# Side-chain swaps in an antibody Fv against the molybdopterin synthase sulfur carrier subunit

The target was the sulfur carrier subunit of molybdopterin synthase, a small protein involved in molybdenum cofactor biosynthesis. The site covered one face of its strands, the neighboring loops and helix edge, and the C-terminal tail. All structures and outcomes reported here were computed rather than measured.

Target sequence: MIQIKFFASLRESIGTSSLNLEYAGESTVADVAKELFERGEEWRLLEERDVLCAVNQTLCGKDAIVNDGDEIAFFPPVTGG

Starting Fv: VH: EVQLVESGGGLVQPGGSLRLSCAASGFTESDYYMHWVRQAPGKGLEWVGWILLEYGITDYADSVKGRFTISADTSKNTAYLQMNSLRAEDTAVYYCARFEEDFSYWGQGTLVTVSS VL: DIQMTQSPSSLSASVGDRVTITCRASQDIYHKLAWYQQKPGKAPKLLIYSASSSASGVPSRFSGSGSGTDFTLTISSLQPEDFATYYCQQFYVSTFTFGQGTKVEIK

This is the structural model for those sequences.
């Protein structure tokens, strides 16, 4: 399982603070986000360039590798919003 | 009323340490970015770093990486700046700030003087 | 790291003058630029956000323009209270960077 968390205004826009996904094998943060796009249009916010991410509390690019048991967090732009 | 109040500034010797606090009040949301920005006497503004309060993730300017650490106590709506291995060039007024797209909040600043 | 270069570093002007301050980013930051005014002994005050939008209570003589890498703050008719230092600031993605500042002095 991968745990995914959403913070600040991004949590409000998406409508949830967290969810879990089954680990699907070798994936990037971008691949995991893409799995979520079919849930609704608001989930496409995760592909926006200035939305930040972290894996296990380390800031990273969306090309970062995700392993089983990892935590992914998404953050709004640093200007809030 | 929205307020940011810095505290903890003072005189410290080179190589020393100091912890600053930024207490926030009057905000309705509890999870947002808090920034530290400093200004040496007679000089320009220099961004130091930020923290996202509820997650605790941080980023820093290159000039302070490895020496400064930002942390938070979300139960007190307070961010901290731990400054270690202080140098004379760290002498500045330190502001905490919250930046929104269309407005910004700044504290009054707290003076840190690094001198023998 | 995105570098912000302001020009000029200082200028002398008279009341009523039109003043132009420029800011150049080291990469495309789209419209993610703000302008601040700072007077001695005070915290900075936001003037312009998103390159060209005026913050609340900012006099209409202040205007911003530009996008991408080149940005301009214009004061159409300088007033005595406008003698201050002005900073641009990028807020693109994860870091903030201020320009080095432009001091506007009375001639």
């Amino acid at each position: 399982m991968i745990q995914i968390k959403f913070f600040a205004s991004l949590r409000e826009s998406i409508g949830t603070s967290s969810l879990n996904l089954e680990y699907a094998g070798e994936s990037t943060v971008a691949d995991v986000a893409k799995e979520l796009f079919e849930r609704g249009e608001e989930w496409r916010l995760l592909e926006e360039r200035d939305v930040l991410c972290a894996v296990n509390q380390t800031l990273c690019g969306k090309d970062a590798i995700v392993n089983d048991g990892d935590e992914i967090a998404f953050f709004p732009p640093v200007t809030g919003g | 009323e929205v307020q940011l109040v810095e505290s903890g500034g003072g005189l410290v010797q080179p190589g020393g340490s100091l912890r600053l606090s930024c207490a926030a009040s009057g905000f309705t949301e509890s999870d947002y970015y808090m920034h530290w920005v400093r200004q040496a006497p007679g000089k320009g503004l220099e961004w130091v770093g930020w923290i996202l309060l509820e997650y605790g993730i941080t980023d820093y300017a290159d000039s302070v990486k490895g020496r400064f650490t930002i942390s938070a106590d979300t139960s007190k709506n307070t961010a901290y700046l731990q400054m270690n291995s202080l140098r004379a060039e760290d002498t500045a007024v330190y502001y905490c700030a919250r930046f929104e797209e269309d407005f910004s909040y700044w504290g009054q600043g707290t003076l840190v003087t690094v001198s023998s | 790291d995105i570098q912000m270069t302001q020009s000029p570093s200082s200028l002398s002007a008279s009341v009523g003058d039109r003043v132009t301050i420029t800011c150049r980013a080291s990469q495309d930051i789209y419209h993610k630029l703000a302008w601040y005014q700072q007077k001695p002994g005070k915290a900075p005050k936001l003037l312009i956000y998103s390159a060209s939008s005026s913050a609340s209570g900012v006099p209409s003589r202040f205007s911003g323009s530009g996008s991408g890498t080149d940005f301009t703050l214009t004061i159409s008719s300088l007033q005595p209270e406008d003698f201050a230092t002005y900073y641009c600031q990028q807020f693109y993605v994860s870091t903030f960077t201020f320009g080095q500042g432009t001091k506007v002095e009375i001639k």

Residues are numbered sequentially along each chain, without an antibody numbering scheme. Each round was compared with the baseline, the best design up to that point.

## 1. Heavy-chain position 33

Swapping heavy-chain Tyr33 to His, in CDR-H1, reduced predicted binding. Tyrosine had packed against target Pro76 and Val78 and hydrogen-bonded to the Pro76 backbone. Histidine kept only the Val78 contact, probably because it was too short to reach the proline.

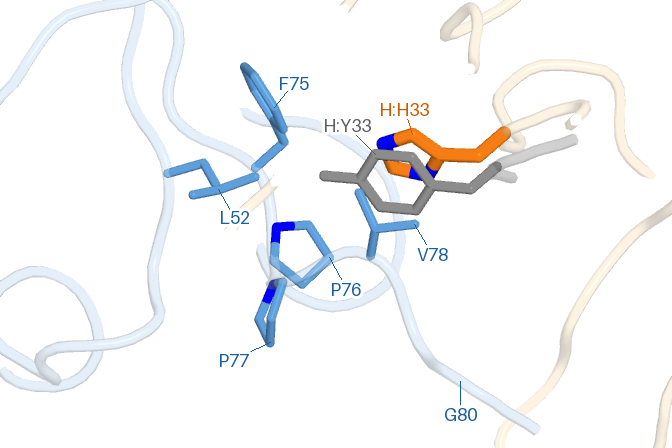
Heavy-chain Tyr33 to His near target Pro76 and Val78, with the old side chain gray, the new one orange and target residues blue. Each close-up shows one of several predicted models, with close polar atoms joined by dashes; the discussion ignores those that don't recur across predictions.

## 2. Heavy-chain positions 52 and 100

With heavy-chain Leu52 to Val (CDR-H2) and Glu100 to Gln (CDR-H3), the variant was a worse predicted binder than the baseline. Leucine had touched both target Phe7 and Phe75, whereas valine reached only Phe75. Gln100 turned a marginal tail contact into a backbone hydrogen bond with target Gly81, but the pair was not kept.

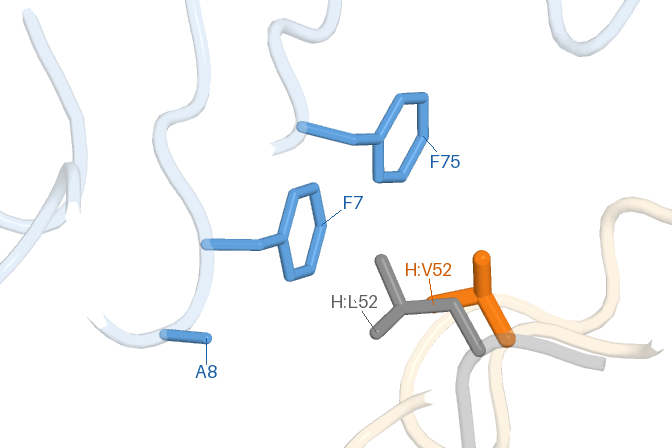
Heavy-chain Leu52 to Val near target Phe7 and Phe75.

## 3. Heavy-chain position 52

Modelling suggested that heavy-chain Leu52 to Arg hindered recognition of the target. Arginine lay against target Phe75 and Pro76 but left Phe7, and heavy-chain Asp31 lost its contacts with target Ala8 and Arg11. A long, charged side chain apparently suited this aromatic patch poorly.

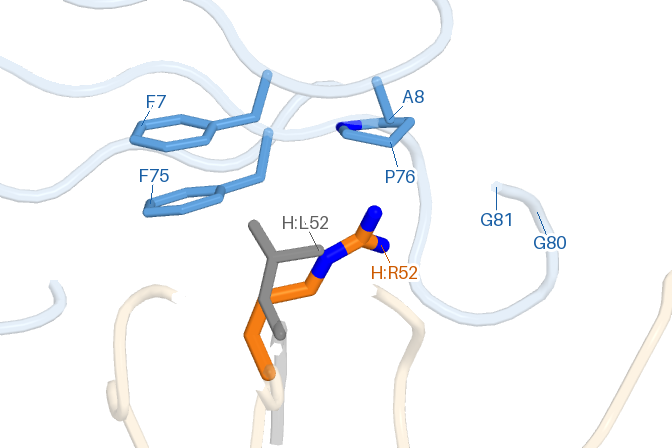
Heavy-chain Leu52 to Arg near target Phe7, Phe75 and Pro76.

## 4. Heavy-chain position 52

Under heavy-chain Leu52 to Val alone, predicted binding was worse. The target Phe7 contact again disappeared, and new CDR-H3 contacts with the tail did not compensate. Position 52 seemed to need enough nonpolar bulk to span both target phenylalanines.

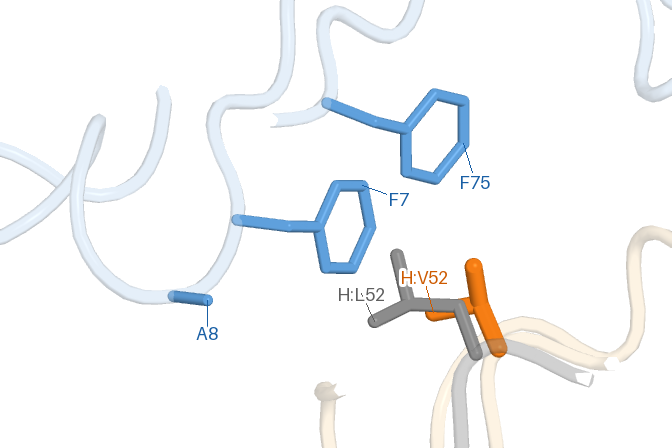
Heavy-chain Leu52 to Val beside target Phe7, Ala8 and Phe75.

## 5. Heavy-chain position 55 and light-chain positions 92 and 94

The binder bearing heavy-chain Tyr55 to Trp (CDR-H2) with light-chain Tyr92 to Asp and Ser94 to Tyr (CDR-L3) underperformed the baseline in the predictions. Trp55 still covered the strands but lost tyrosine's hydrogen bond to target Glu71. Asp92 replaced packing on target Arg49 with a salt bridge, at the cost of sitting near the like-charged Asp50. Tyr94 added a hydrogen bond to the target Cys60 backbone. No swap could be blamed individually.

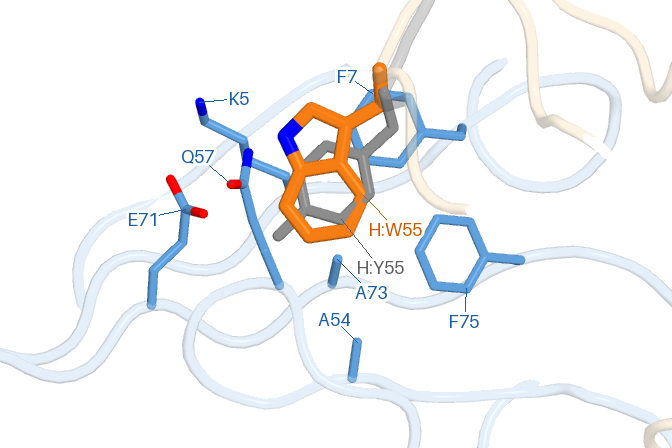
Heavy-chain Tyr55 to Trp near target Phe7, Gln57, Glu71 and Phe75.

## 6. Light-chain position 96

With light-chain Phe96 to Ile, in CDR-L3, computed affinity improved over the baseline. Both side chains packed against target Val78 and Thr79. However, heavy-chain His35 gained packing and a hydrogen bond to the Val78 backbone, and heavy-chain Phe99 reached Thr79. The smaller residue may have let the tail settle between the chains. This variant became the baseline.

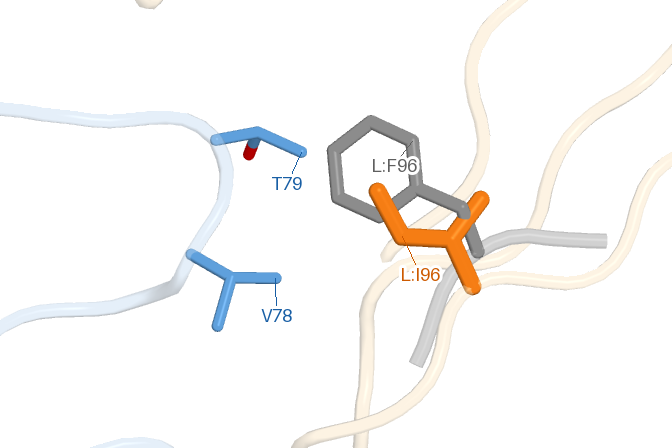
Light-chain Phe96 to Ile beside target Val78 and Thr79.

## 7. Heavy-chain positions 52 and 57

Swapping heavy-chain Leu52 to Phe and Ile57 to Val, both in CDR-H2, improved predicted binding. Phe52 retained target Phe7 and Phe75, plausibly offering their rings a broader surface, and heavy-chain Glu54 also came against Phe7. Val57 kept target Leu59 and Phe75 while releasing Gln57. The swaps were not tested separately, and both were carried forward.

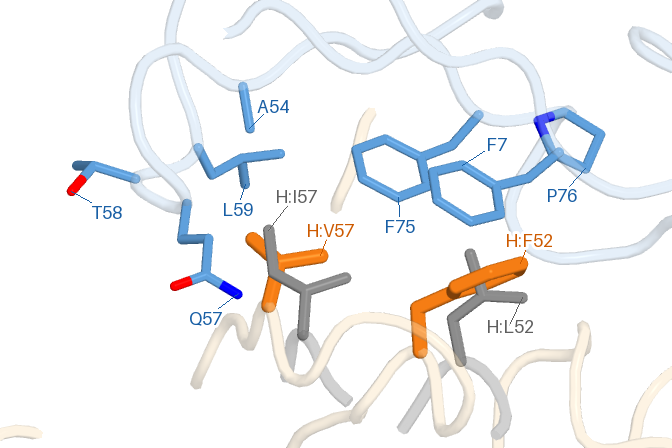
Heavy-chain Leu52 to Phe and Ile57 to Val near target Phe7, Leu59 and Phe75.

## 8. Heavy-chain positions 54 and 55 and light-chain position 91

With heavy-chain Glu54 to Trp and Tyr55 to Gln (CDR-H2), plus light-chain Phe91 to Leu (CDR-L3), the variant was a worse predicted binder. Position 54 lost target Phe7, and Gln55 kept only Phe7 and Phe75 from tyrosine's wider footprint. Leu91 still touched target Thr79, but several heavy-chain contacts with Val78 and Thr79 vanished. A looser hold on the tail may have contributed.

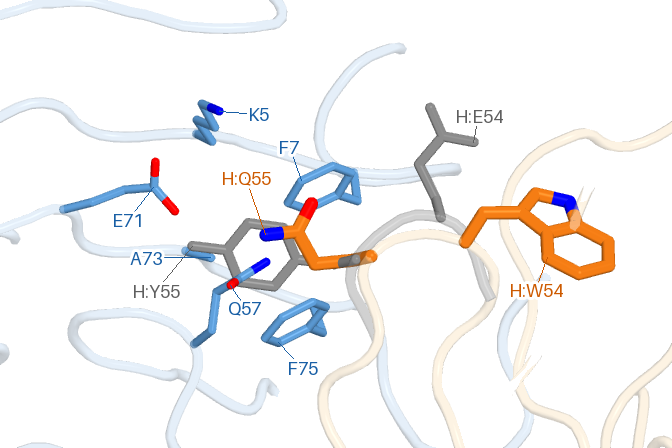
Heavy-chain Glu54 to Trp and Tyr55 to Gln near target Phe7, Glu71 and Phe75.

## 9. Heavy-chain position 57 and light-chain position 91

Modelling suggested that heavy-chain Val57 to Trp with light-chain Phe91 to His severely hindered recognition. Trp57 added contacts with target Ala54 and Gln57, and His91 remained on Thr79. Meanwhile, heavy-chain Tyr33 lost its packing on target Pro76, and heavy-chain Asp59 left target Leu59. The bulky indole may have displaced its neighbors, although the contacts did not explain so large a decline.

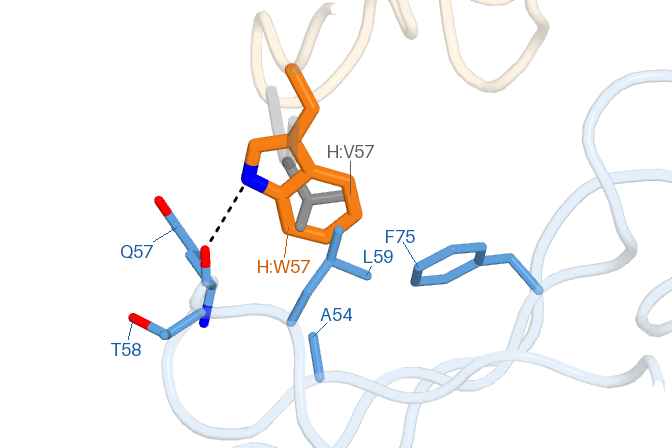
Heavy-chain Val57 to Trp near target Ala54, Gln57, Leu59 and Phe75.

## 10. Heavy-chain position 103 and light-chain positions 30 and 91

Under heavy-chain Phe103 to Thr (CDR-H3), light-chain Tyr30 to Glu (CDR-L1) and light-chain Phe91 to Tyr, predicted binding was better. Tyr91 extended its packing from target Thr79 to Gly80, and Thr103 grazed Gly81, where phenylalanine had made no steady contact. Heavy-chain Phe99 gained a hydrogen bond to Thr79 and packing on Gly80. Glu30 largely gave up tyrosine's hold on target Arg49, so a closer fit around the tail was the likelier benefit. All three swaps entered the baseline.

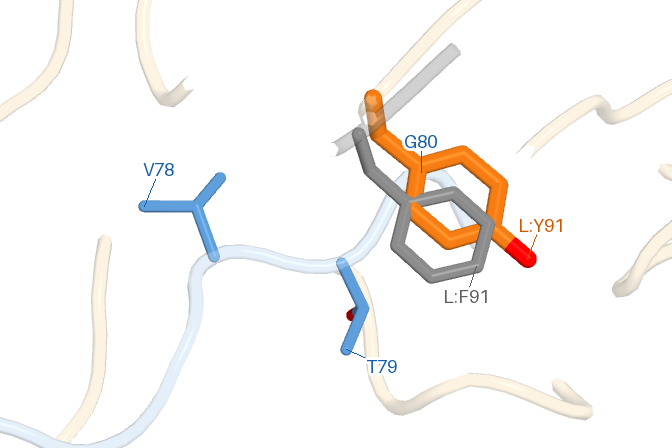
Light-chain Phe91 to Tyr beside target Val78, Thr79 and Gly80.

## 11. Heavy-chain position 101 and light-chain position 32

The binder bearing heavy-chain Glu101 to Lys (CDR-H3) and light-chain Lys32 to Leu (CDR-L1) fell far below the baseline in predicted binding. Leu32 touched target Asp50 but could not replace lysine's salt bridge. Lys101 kept a backbone hydrogen bond to target Thr79 but lost the one to Gly81, and heavy-chain Phe99 also lost tail contacts. Either change in charge could have been responsible.

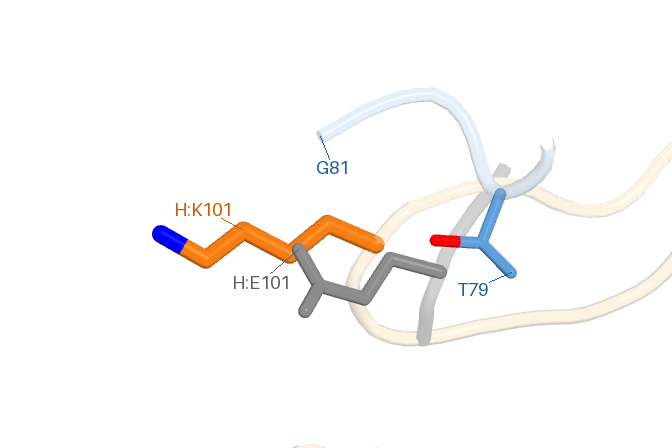
Heavy-chain Glu101 to Lys beside target Thr79 and Gly81.

## 12. Heavy-chain positions 31 and 33 and light-chain position 94

With heavy-chain Asp31 to Gln and Tyr33 to Met (CDR-H1), plus light-chain Ser94 to Leu, computed affinity declined sharply. Neutral Gln31 lost the salt bridge to target Arg11 and the hydrogen bond to the Ala8 backbone. Met33 retained target Val78 but not Leu52 or Pro76, while Leu94 traded Val78 for Pro77. The loss of CDR-H1's polar anchors was a plausible cause.

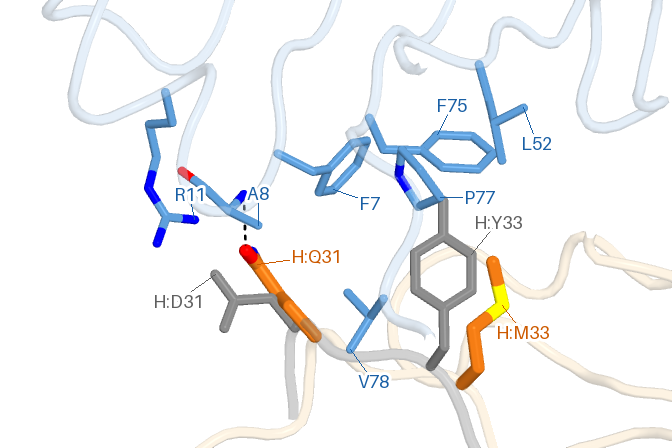
Heavy-chain Asp31 to Gln and Tyr33 to Met near target Ala8, Arg11 and Val78.

## 13. Heavy-chain position 55 and light-chain position 89

Swapping heavy-chain Tyr55 to Ser and light-chain Gln89 to Gly (CDR-L3) did essentially nothing to predicted binding. Ser55 kept target Phe7, Phe75 and Gln57 but lost Glu71 and Ala73, and Gly89 lost glutamine's hydrogen bond to the target Gly80 backbone. New packing by heavy-chain Val57 and a salt bridge from light-chain Glu30 to target Arg49 may have compensated. The Glu71 hydrogen bond thus appeared dispensable, and the baseline was retained.

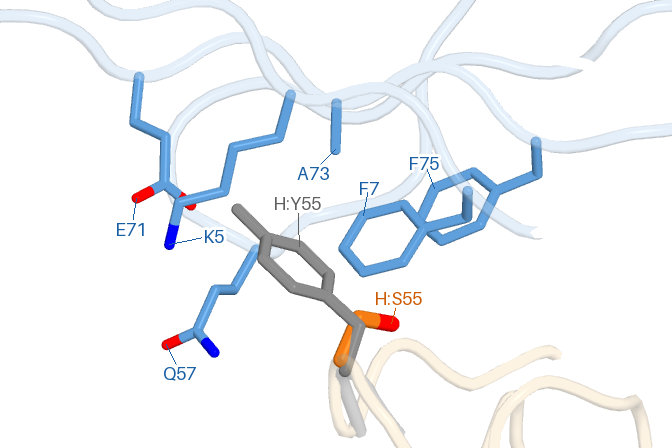
Heavy-chain Tyr55 to Ser near target Phe7, Gln57, Glu71 and Phe75.

## 14. Heavy-chain positions 31 and 33 and light-chain position 92

With heavy-chain Asp31 to Tyr and Tyr33 to Asn, plus light-chain Tyr92 to Glu, the variant was a far worse predicted binder. Tyr31 lost target Ala8 and Arg11, and the short Asn33 only brushed Val78. Glu92 exchanged packing and hydrogen bonds with target Arg49 for a salt bridge. As in round 12, the decline accompanied the loss of both CDR-H1 anchors.

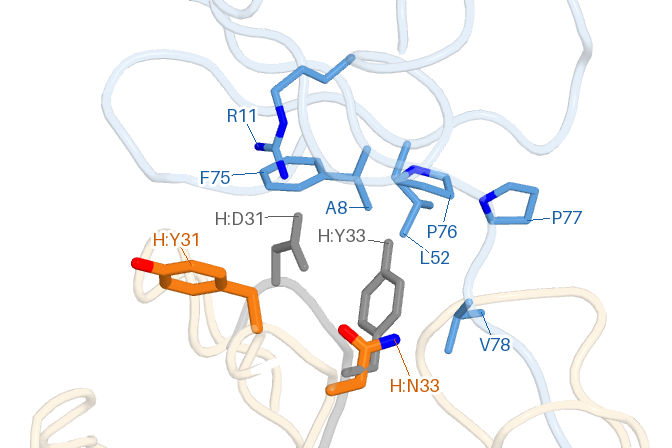
Heavy-chain Asp31 to Tyr and Tyr33 to Asn near target Ala8, Arg11, Pro76 and Val78.

## 15. Heavy-chain position 34

Modelling suggested that heavy-chain Met34 to Leu, in CDR-H1, left recognition about the same. Neither residue contacted the target steadily. The light-chain Lys32 salt bridge and some CDR-H3 hydrogen bonds to the tail disappeared without evident cost. The swap was not kept.

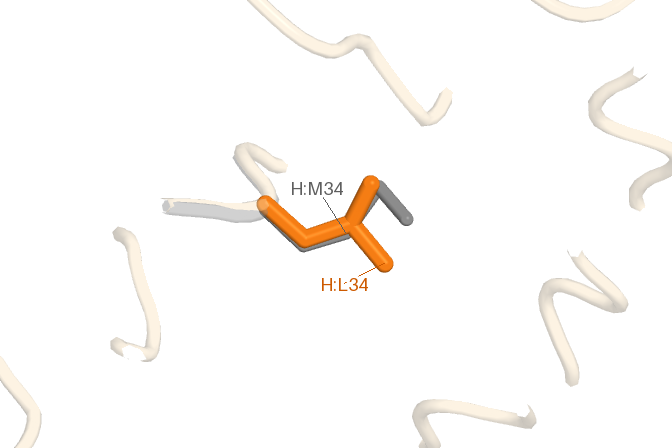
Heavy-chain Met34 to Leu, with no target residue close enough to be drawn.

## Final design and requirements of the target

The best design came from round 10. It carried heavy-chain Phe52, Val57 and Thr103 with light-chain Glu30, Tyr91 and Ile96. It was predicted to bind far better than the starting Fv, with a confidently modelled interface.

Final Fv: VH: EVQLVESGGGLVQPGGSLRLSCAASGFTESDYYMHWVRQAPGKGLEWVGWIFLEYGVTDYADSVKGRFTISADTSKNTAYLQMNSLRAEDTAVYYCARFEEDTSYWGQGTLVTVSS VL: DIQMTQSPSSLSASVGDRVTITCRASQDIEHKLAWYQQKPGKAPKLLIYSASSSASGVPSRFSGSGSGTDFTLTISSLQPEDFATYYCQQYYVSTITFGQGTKVEIK

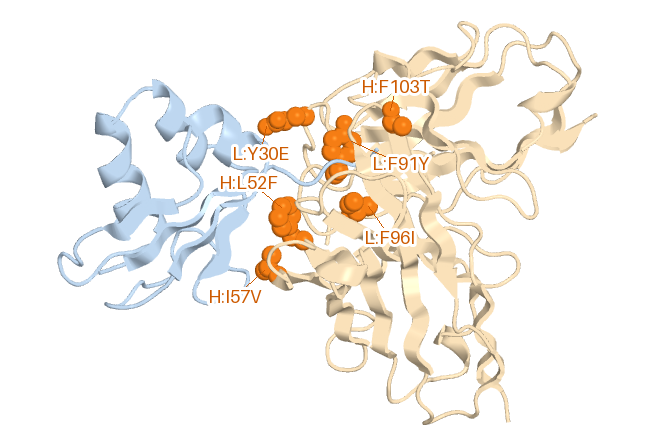
The final complex, with the target pale blue, the binder pale orange and side chains that differ from the start shown as orange spheres.

The predictions favored a binder that covered target Phe7 and Phe75 and enclosed the tail from Pro76 to Gly81. The aromatic patch suited a large nonpolar residue at heavy-chain 52, with Phe best when paired with a compact Val57. The tail suited heavy-chain Tyr33, light-chain Ile96 in place of Phe, and CDR-H3 backbone hydrogen bonds. Evidence from combined swaps also supported light-chain Tyr91, an acid at heavy-chain 31 facing target Arg11, and retaining heavy-chain Glu101 and light-chain Lys32.

The predictions disfavored Val or Arg at heavy-chain 52 and every tested replacement of heavy-chain Tyr33. Variants that put Trp into CDR-H2 or an acid at light-chain 92 also fared worse, though always alongside other swaps. Added contacts at one residue were a poor guide when its neighbors lost theirs.